# Reshaping a nanobody against SorB

The target was SorB, the cytochrome subunit of sulfite dehydrogenase from Pseudomonadota.

Target sequence: MKKYLVAAVSVFVFSTQAYAQEQGRELFLTGAKPIACAVCHTLADAGSAGAIGPDLDELKPGKEQILKVMKEGMGAMPSFAQTMSDEERDAVATYVSSVAGQ

Starting nanobody, numbered sequentially along the chain: QVQLQESGGGVVGPGGSLRLACAFSGRTSSILSIAWFRQTPGEERDFVAAIDLSDGTISYGDFVEGRFTITRDNAKNTVNLQMNFLKPEDTADYYCAAQVRLSSRRPQLYWGQGTQVTVSS

Predicted structure:
């Protein structure tokens, strides 16, 4: 006969979001290869002022749009499909979509 | 500072080949990557290719479709762009750019003067 256990579920969801946001910011600033995002994009939260690509605070792109463009590339923006992992691209997209326009 | 000098542009017929070179000098240990961009009059710049100088990671623009190859020559401090099967649509000014981190934590791009590629039918 199985006993019922009432477990207090302590879910620390905030730590995973904070970790992904910090990883995304670092990749945006310096870690993305072969060219860091901050070199081409303006994003005030990151302190970047790149003007080759769109100003992300004006564009306010959604996460799915960011992921699509990172995988495919567009114009002056390279594809990161072969140079960053799915996890790394997701971290950048999560970061940018959460801070753009703030 | 970092200086970039492009060479190798010219006029070629469709299906032809050109080899561009980007010679870099100055504080070359501060260069993280070298990239090629291209621009036609009145258009935004397009990404062509880039190579990370630390680990050799390479990326190409989607329109390249396997026709171009970026390589580095450490002995000559150059990055080359071999362009094969050239099309009229490849006509543009080609710019070399260096992603440089000097003393700040944020890298910046330094640009060459450009070299013209004309593919005429």
């Amino acid at each position: 006969m199985k006993k019922y256990l009432v477990a207090a579920v302590s879910v620390f969801v905030f730590s995973t979001q904070a970790y992904a946001q910090e990883q995304g910011r670092e990749l945006f600033l310096t870690g993305a290869k072969p060219i860091a995002c901050a070199v081409c994009h303006t994003l005030a939260d990151a302190g970047s002022a790149g003007a080759i690509g769109p100003d992300l605070d004006e564009l306010k792109p959604g996460k799915e749009q960011i992921l699509k463009v990172m995988k495919e590339g567009m114009g002056a923006m390279p594809s990161f499909a072969q140079t960053m992992s799915d996890e790394e691209r997701d971290a950048v997209a999560t970061y940018v979509s959460s801070v753009a326009g703030q | 500072q970092v200086q970039l000098q492009e060479s190798g542009g010219g006029v070629v017929g469709p299906g032809g080949s050109l080899r561009l070179a980007c010679a870099f000098s100055g504080r070359t240990s501060s260069i993280l990557s070298i990239a090629w961009f291209r621009q036609t009059p009145g258009e935004e710049r397009d990404f062509v290719a880039a190579i990370d100088l630390s680990d050799g990671t390479i990326s190409y623009g989607d329109f390249v479709e396997g026709r171009f190859t970026i390589t580095r020559d450490n002995a000559k401090n150059t990055v080359n762009l071999q362009m094969n099967f050239l099309k009229p649509e490849d006509t543009a000014d080609y710019y070399c750019a260096a992603q440089v981190r000097l003393s700040s934590r944020r890298p910046q791009l330094y640009w060459g003067q450009g070299t013209q590629v004309t593919v005429s039918s």

All structures and binding effects here were computed rather than measured.

## 1. Mutant S33T, L109M

With S33T and L109M, predicted recognition of the target improved. In CDR1, Thr33 kept serine's hydrogen bond to the backbone of target Pro34. In CDR3, Leu109 had packed against target Val39, and the longer, flexible Met109 reached Ile35 as well.

That wider hydrophobic contact may have helped, although neither substitution was tested alone. Binder Ala50 lost its packing on target Ile35, and binder Thr57 on target Thr83. This mutant became the incumbent, the best design so far and the parent of the next mutant.

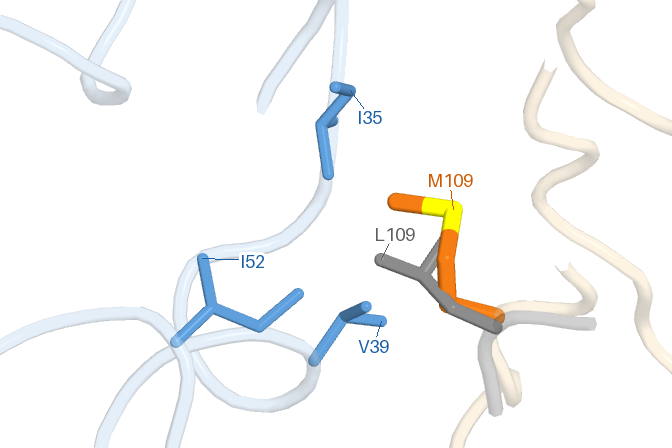
L109M beside target Ile35, Val39 and Ile52, with the old side chain gray, the new one orange and target residues blue. These views use one predicted model apiece and draw its polar contacts as dashes; the description keeps to bonds found in a majority of the models.

## 2. Mutant Q99E, P107A

As for Q99E and P107A, both in CDR3, the binder ended up with better predicted binding. Glu99 retained glutamine's packing on target Ile35 and hydrogen bond to the Ala36 backbone, but lost the bond to Pro34. Ala107 only grazed target Leu29, Thr30 and Val39, whereas proline had packed on the last two.

Elsewhere, binder Arg105 gained a salt bridge to target Glu22, while Arg106 lost its hydrogen bond to the target's Gly47 backbone. Removing proline may have let the loop settle differently, but the contacts offered no clear explanation. Both substitutions joined the incumbent.

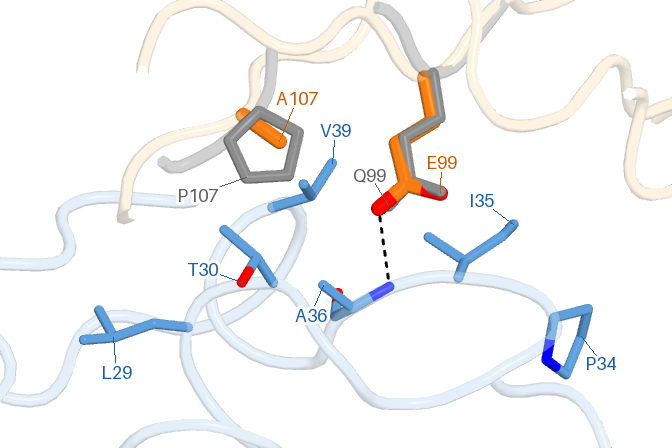
Q99E and P107A near target Leu29, Thr30, Pro34, Ile35, Ala36 and Val39.

## 3. Mutant D52E, R106K

In the D52E, R106K mutant, the modelled hold on the target was essentially unchanged. Glu52 in CDR2 preserved aspartate's salt bridge to target Lys33 and added packing on Lys33 and Pro34, to no evident benefit. Lys106, like arginine, merely brushed target Thr30. The incumbent stayed.

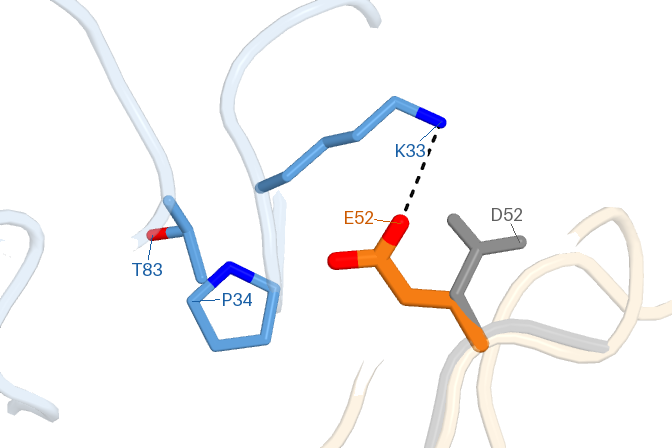
D52E with target Lys33, Pro34 and Thr83.

## 4. Mutant T57L, S104T

The predicted effect of T57L and S104T was that binding got neither stronger nor weaker. Thr57 in CDR2 had hardly reached target Thr83, while leucine packed on both it and Lys33. CDR3 position 104 remained at the fringe of target Thr30. The extra packing was not enough to displace the incumbent.

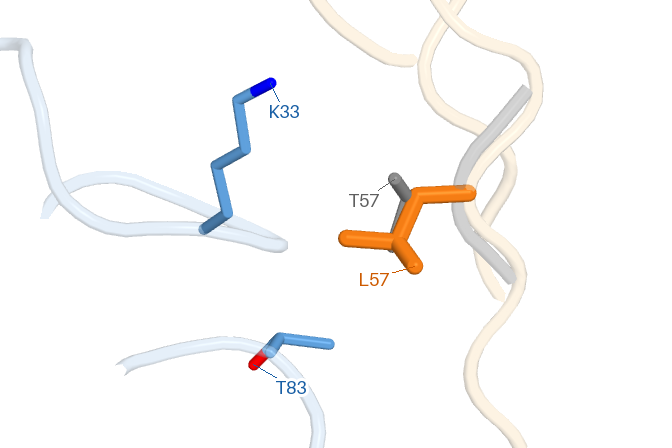
T57L beside target Lys33 and Thr83.

## 5. Mutant S59E, S104T

For S59E with S104T, expected binding was on par with the incumbent's. Glu59 in CDR2 packed on target Pro34 as serine had, with no salt bridge for its new charge. Thr104 again only skimmed target Thr30. Neither substitution was kept.

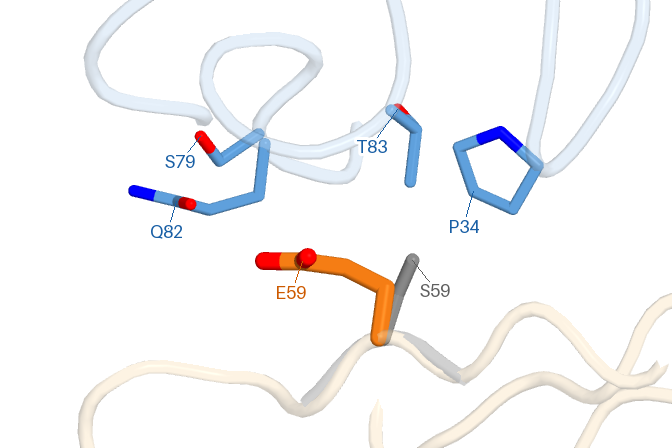
S59E near target Pro34, Ser79, Gln82 and Thr83.

## 6. Mutant A50F, D55E

The prediction for A50F and D55E, both in CDR2, was a large setback. Phe50 packed on target Pro34, which alanine had scarcely touched, but binder Ser59 lost its packing there and framework Phe37 lost target Ile35. Glu55 had no stable contact in place of aspartate's salt bridge to target Lys33.

The ring may have crowded its neighbours, and the longer acid may have misplaced its charge. Both were discarded.

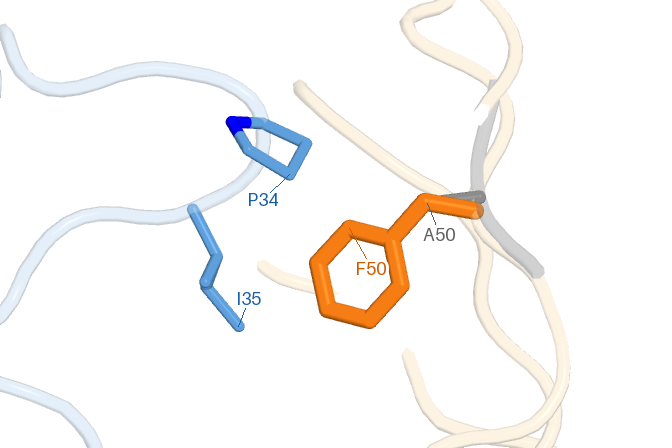
A50F beside target Pro34 and Ile35.

## 7. Mutant T33I, R105K

With T33I and R105K, predicted recognition deteriorated. Ile33 packed on target Pro34 but lacked the hydroxyl to bond with its backbone. Lys105 lost arginine's salt bridges to the target's helical Glu22 and Glu26, while remaining near the like charge of Arg25.

Binder Phe47 gained packing on target Ile35 as Glu99 lost it. Either substitution could have been responsible, and the incumbent stood.

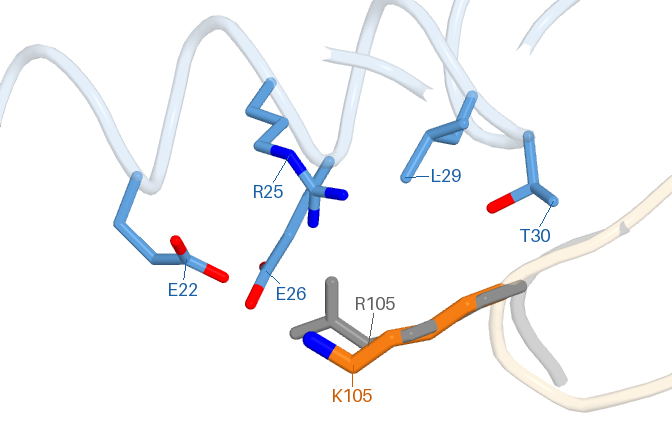
R105K near target Glu22, Arg25, Glu26, Leu29 and Thr30.

## 8. Mutant A50F, R106L

As for A50F and R106L, the binder ended up with far worse predicted binding. Phe50 packed on target Pro34 and Thr83, and binder Ser59 again lost Pro34. Leu106 was as marginal to target Thr30 as arginine had been. The repeated drop pointed to crowding by phenylalanine, and the mutant was set aside.

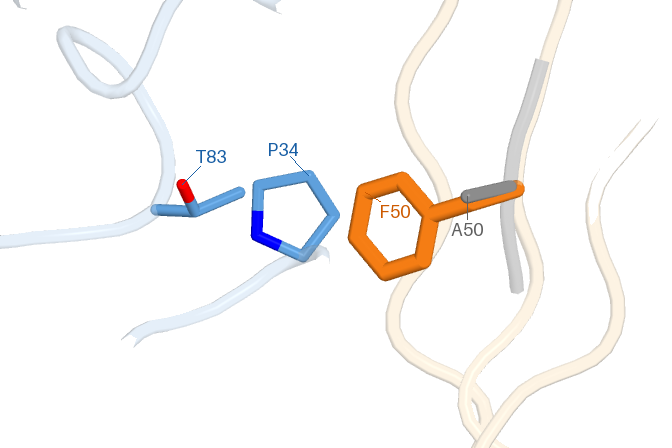
A50F with target Pro34 and Thr83.

## 9. Mutant R105N, R106K

In the R105N, R106K mutant, the predicted hold was about the same. Asn105 only grazed target Leu29 and Thr30, giving up both the attraction to Glu22 and Glu26 and the repulsion from Arg25. Lys106 still just brushed Thr30.

Those opposing effects may have roughly cancelled. If so, mutant 7 suffered from losing Thr33's hydrogen bond, or from keeping the repulsion without the bridges. The incumbent remained.

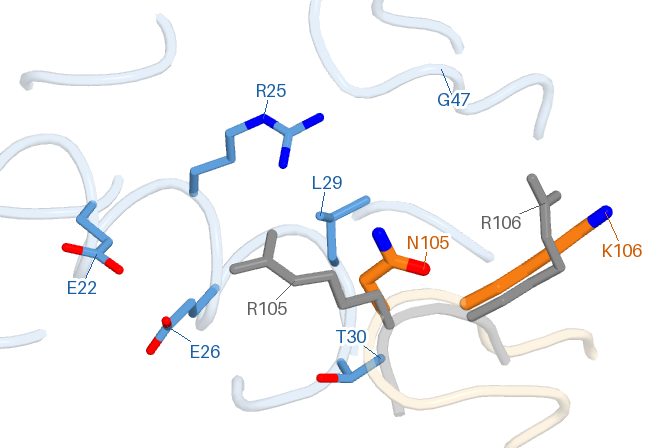
R105N and R106K near target Glu22, Arg25, Glu26, Leu29, Thr30 and Gly47.

## 10. Mutant R105S, R106S

The computed effect of R105S and R106S was little change in binding. Ser105 made no salt bridges and lay at the edge of target Leu29 and Thr30, while Ser106 hardly met Thr30. Neither positive charge appeared necessary, but removing them did not earn a new incumbent.

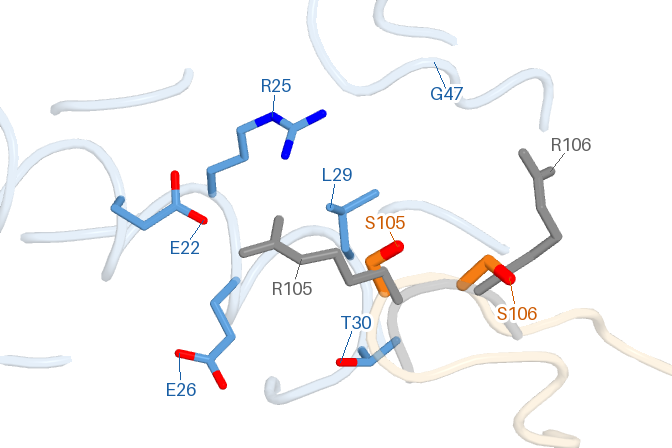
R105S and R106S near target Glu22, Arg25, Glu26, Leu29, Thr30 and Gly47.

## 11. Mutant T57I, S104F

For T57I with S104F, expected binding matched the incumbent's. Like their predecessors, Ile57 only skimmed target Thr83 and Phe104 target Thr30. The added hydrophobic bulk apparently found nothing to fill, and was not carried forward.

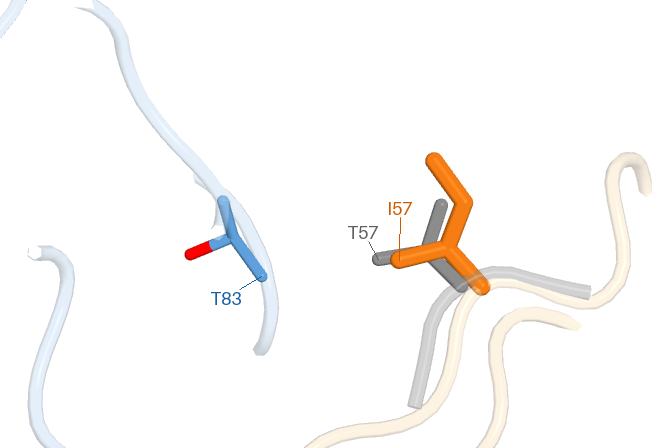
T57I beside target Thr83.

## 12. Mutant D52E, S104Q

D52E with S104Q amounted to a neutral change in the prediction. Glu52 again kept the salt bridge to target Lys33 and added packing on it, suggesting that either acid suited this spot. Gln104 stayed peripheral to target Thr30. The incumbent was retained.

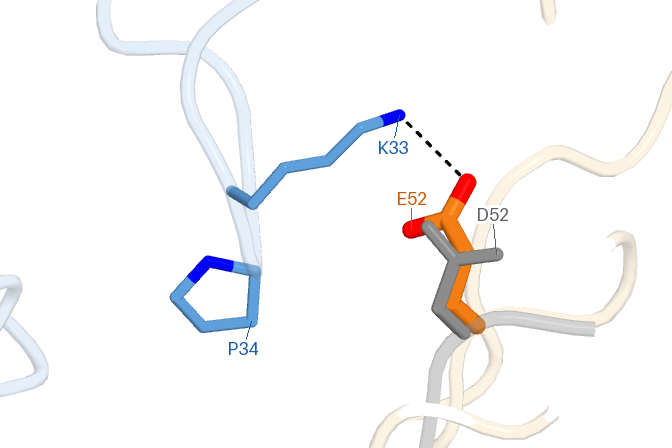
D52E with target Lys33 and Pro34.

## 13. Mutant T33R, D52L

With T33R and D52L, predicted recognition deteriorated sharply. The mutant could not be placed reliably on the target, so its contacts were unknown. Arginine replaced the small residue bonded to target Pro34, and leucine removed an acid paired with target Lys33. Crowding and a less favorable charge beside that lysine were plausible causes. Both substitutions were dropped.

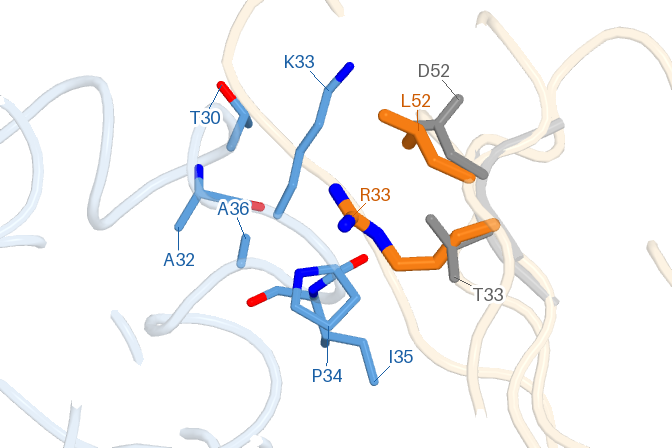
T33R and D52L, laid onto the earlier design's pose, near target Lys33, Pro34, Ile35 and Ala36.

## 14. Mutant D55Y, R106P

As for D55Y and R106P, the binder ended up with weaker predicted binding. Tyr55 lost aspartate's salt bridge to target Lys33 and found no lasting contact. Pro106 packed on target Leu29, where arginine had only brushed Thr30. Binder Asp52 gained packing on Lys33, and Arg105 lost its bridge to target Glu22.

As in mutant 6, losing the Asp55 bridge accompanied a decline, though proline may also have constrained CDR3. The incumbent stayed.

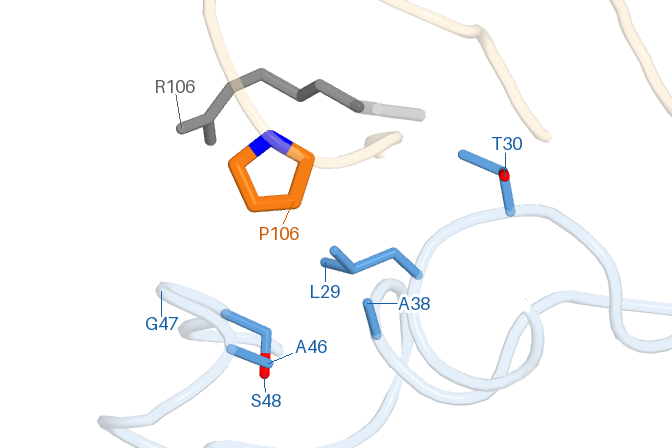
R106P near target Leu29, Thr30, Ala38, Ala46, Gly47 and Ser48.

## 15. Mutant A35W, D52E

In the A35W, D52E mutant, the predicted hold was far weaker, and no trustworthy binding pose emerged. Binder Ala35 in CDR1 had lightly touched target Ile35, and Asp52 had paired with target Lys33. Since Glu52 had been tolerated before, tryptophan was the likelier cause, probably being too large for the space. The mutant was discarded.

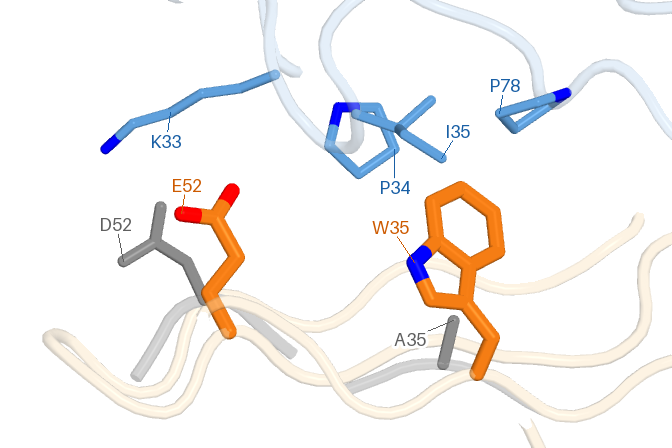
A35W and D52E with target Lys33, Pro34, Ile35 and Pro78.

## 16. Mutant A50K, T57N

The effect of A50K and T57N was much weaker predicted binding, with the pose too uncertain to interpret. The original residues had only grazed target Pro34 and Thr83, respectively. Position 57 had tolerated other replacements, so suspicion fell on Lys50, a long, charged side chain where phenylalanine had also seemed too big. Neither was kept.

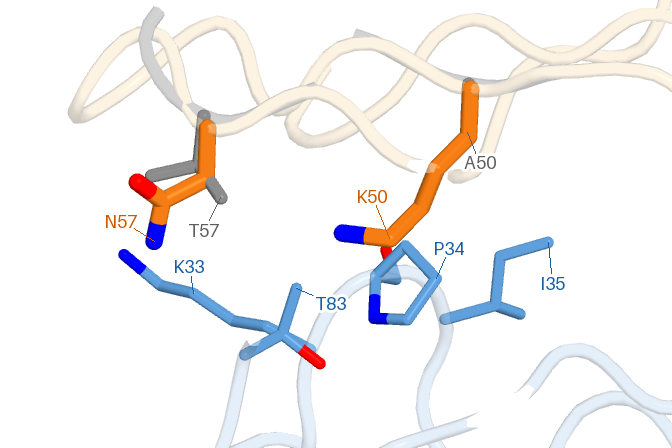
A50K and T57N, laid onto the earlier design's pose, near target Lys33, Pro34, Ile35 and Thr83.

## 17. Mutant D52E, R105F

For D52E with R105F, expected binding was level with the incumbent's. Glu52 bridged to target Lys33 and packed on it. Phe105 shed arginine's attractions and repulsion at the target helix and only skimmed Leu29 and Thr30, again suggesting little net cost. The incumbent stood.

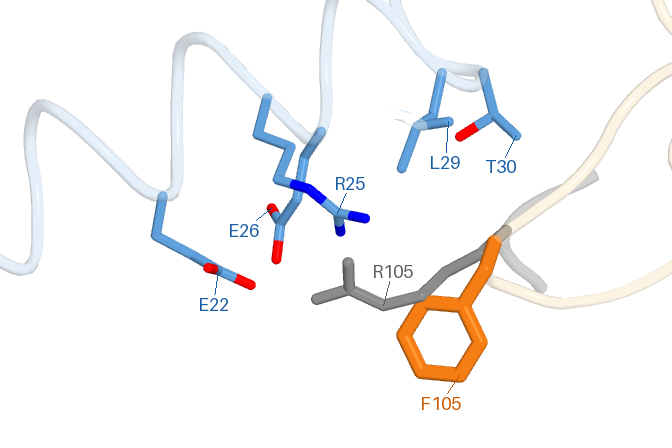
R105F near target Glu22, Arg25, Glu26, Leu29 and Thr30.

## What the predictions favored

The best design was mutant 2, carrying S33T, Q99E, P107A and L109M. It had a confidently modelled interface and far better predicted binding than the start.

Final sequence: QVQLQESGGGVVGPGGSLRLACAFSGRTSSILTIAWFRQTPGEERDFVAAIDLSDGTISYGDFVEGRFTITRDNAKNTVNLQMNFLKPEDTADYYCAAEVRLSSRRAQMYWGQGTQVTVSS

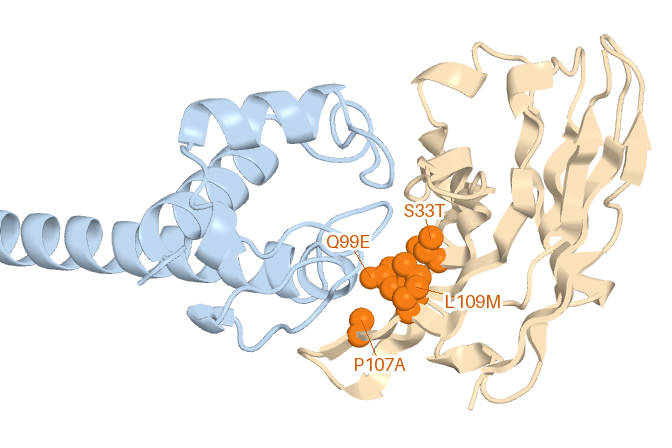
The final complex, with the target pale blue, the binder pale orange and side chains that differ from the start as orange spheres.

The predictions favored a close fit around the target's Lys33 to Ala36 loop. On the binder, that meant a small hydroxyl residue at 33 to bond with the Pro34 backbone, either acid at 52 and aspartate at 55 for Lys33, Glu99 against Ile35 and Ala36, and hydrophobic Met109 across Ile35 and Val39. Because substitutions came in pairs, these individual preferences were inferences.

The binder's framework, never varied, supplied the rest. Phe37 packed on target Ile35 and Ala76, Phe47 on Ala76 and Pro78, and Trp111 on Ile52, while the backbones of Arg45 and Phe47 bonded to those of target Ala76 and Gly75.

Binder positions 57, 59 and 104 to 106 accepted several changes without predicted gain, though Lys105 and Pro106 appeared in poorer mutants. Above all, the predictions favored keeping binder positions 35 and 50 small, avoiding bulk at 33, and preserving the acids facing target Lys33.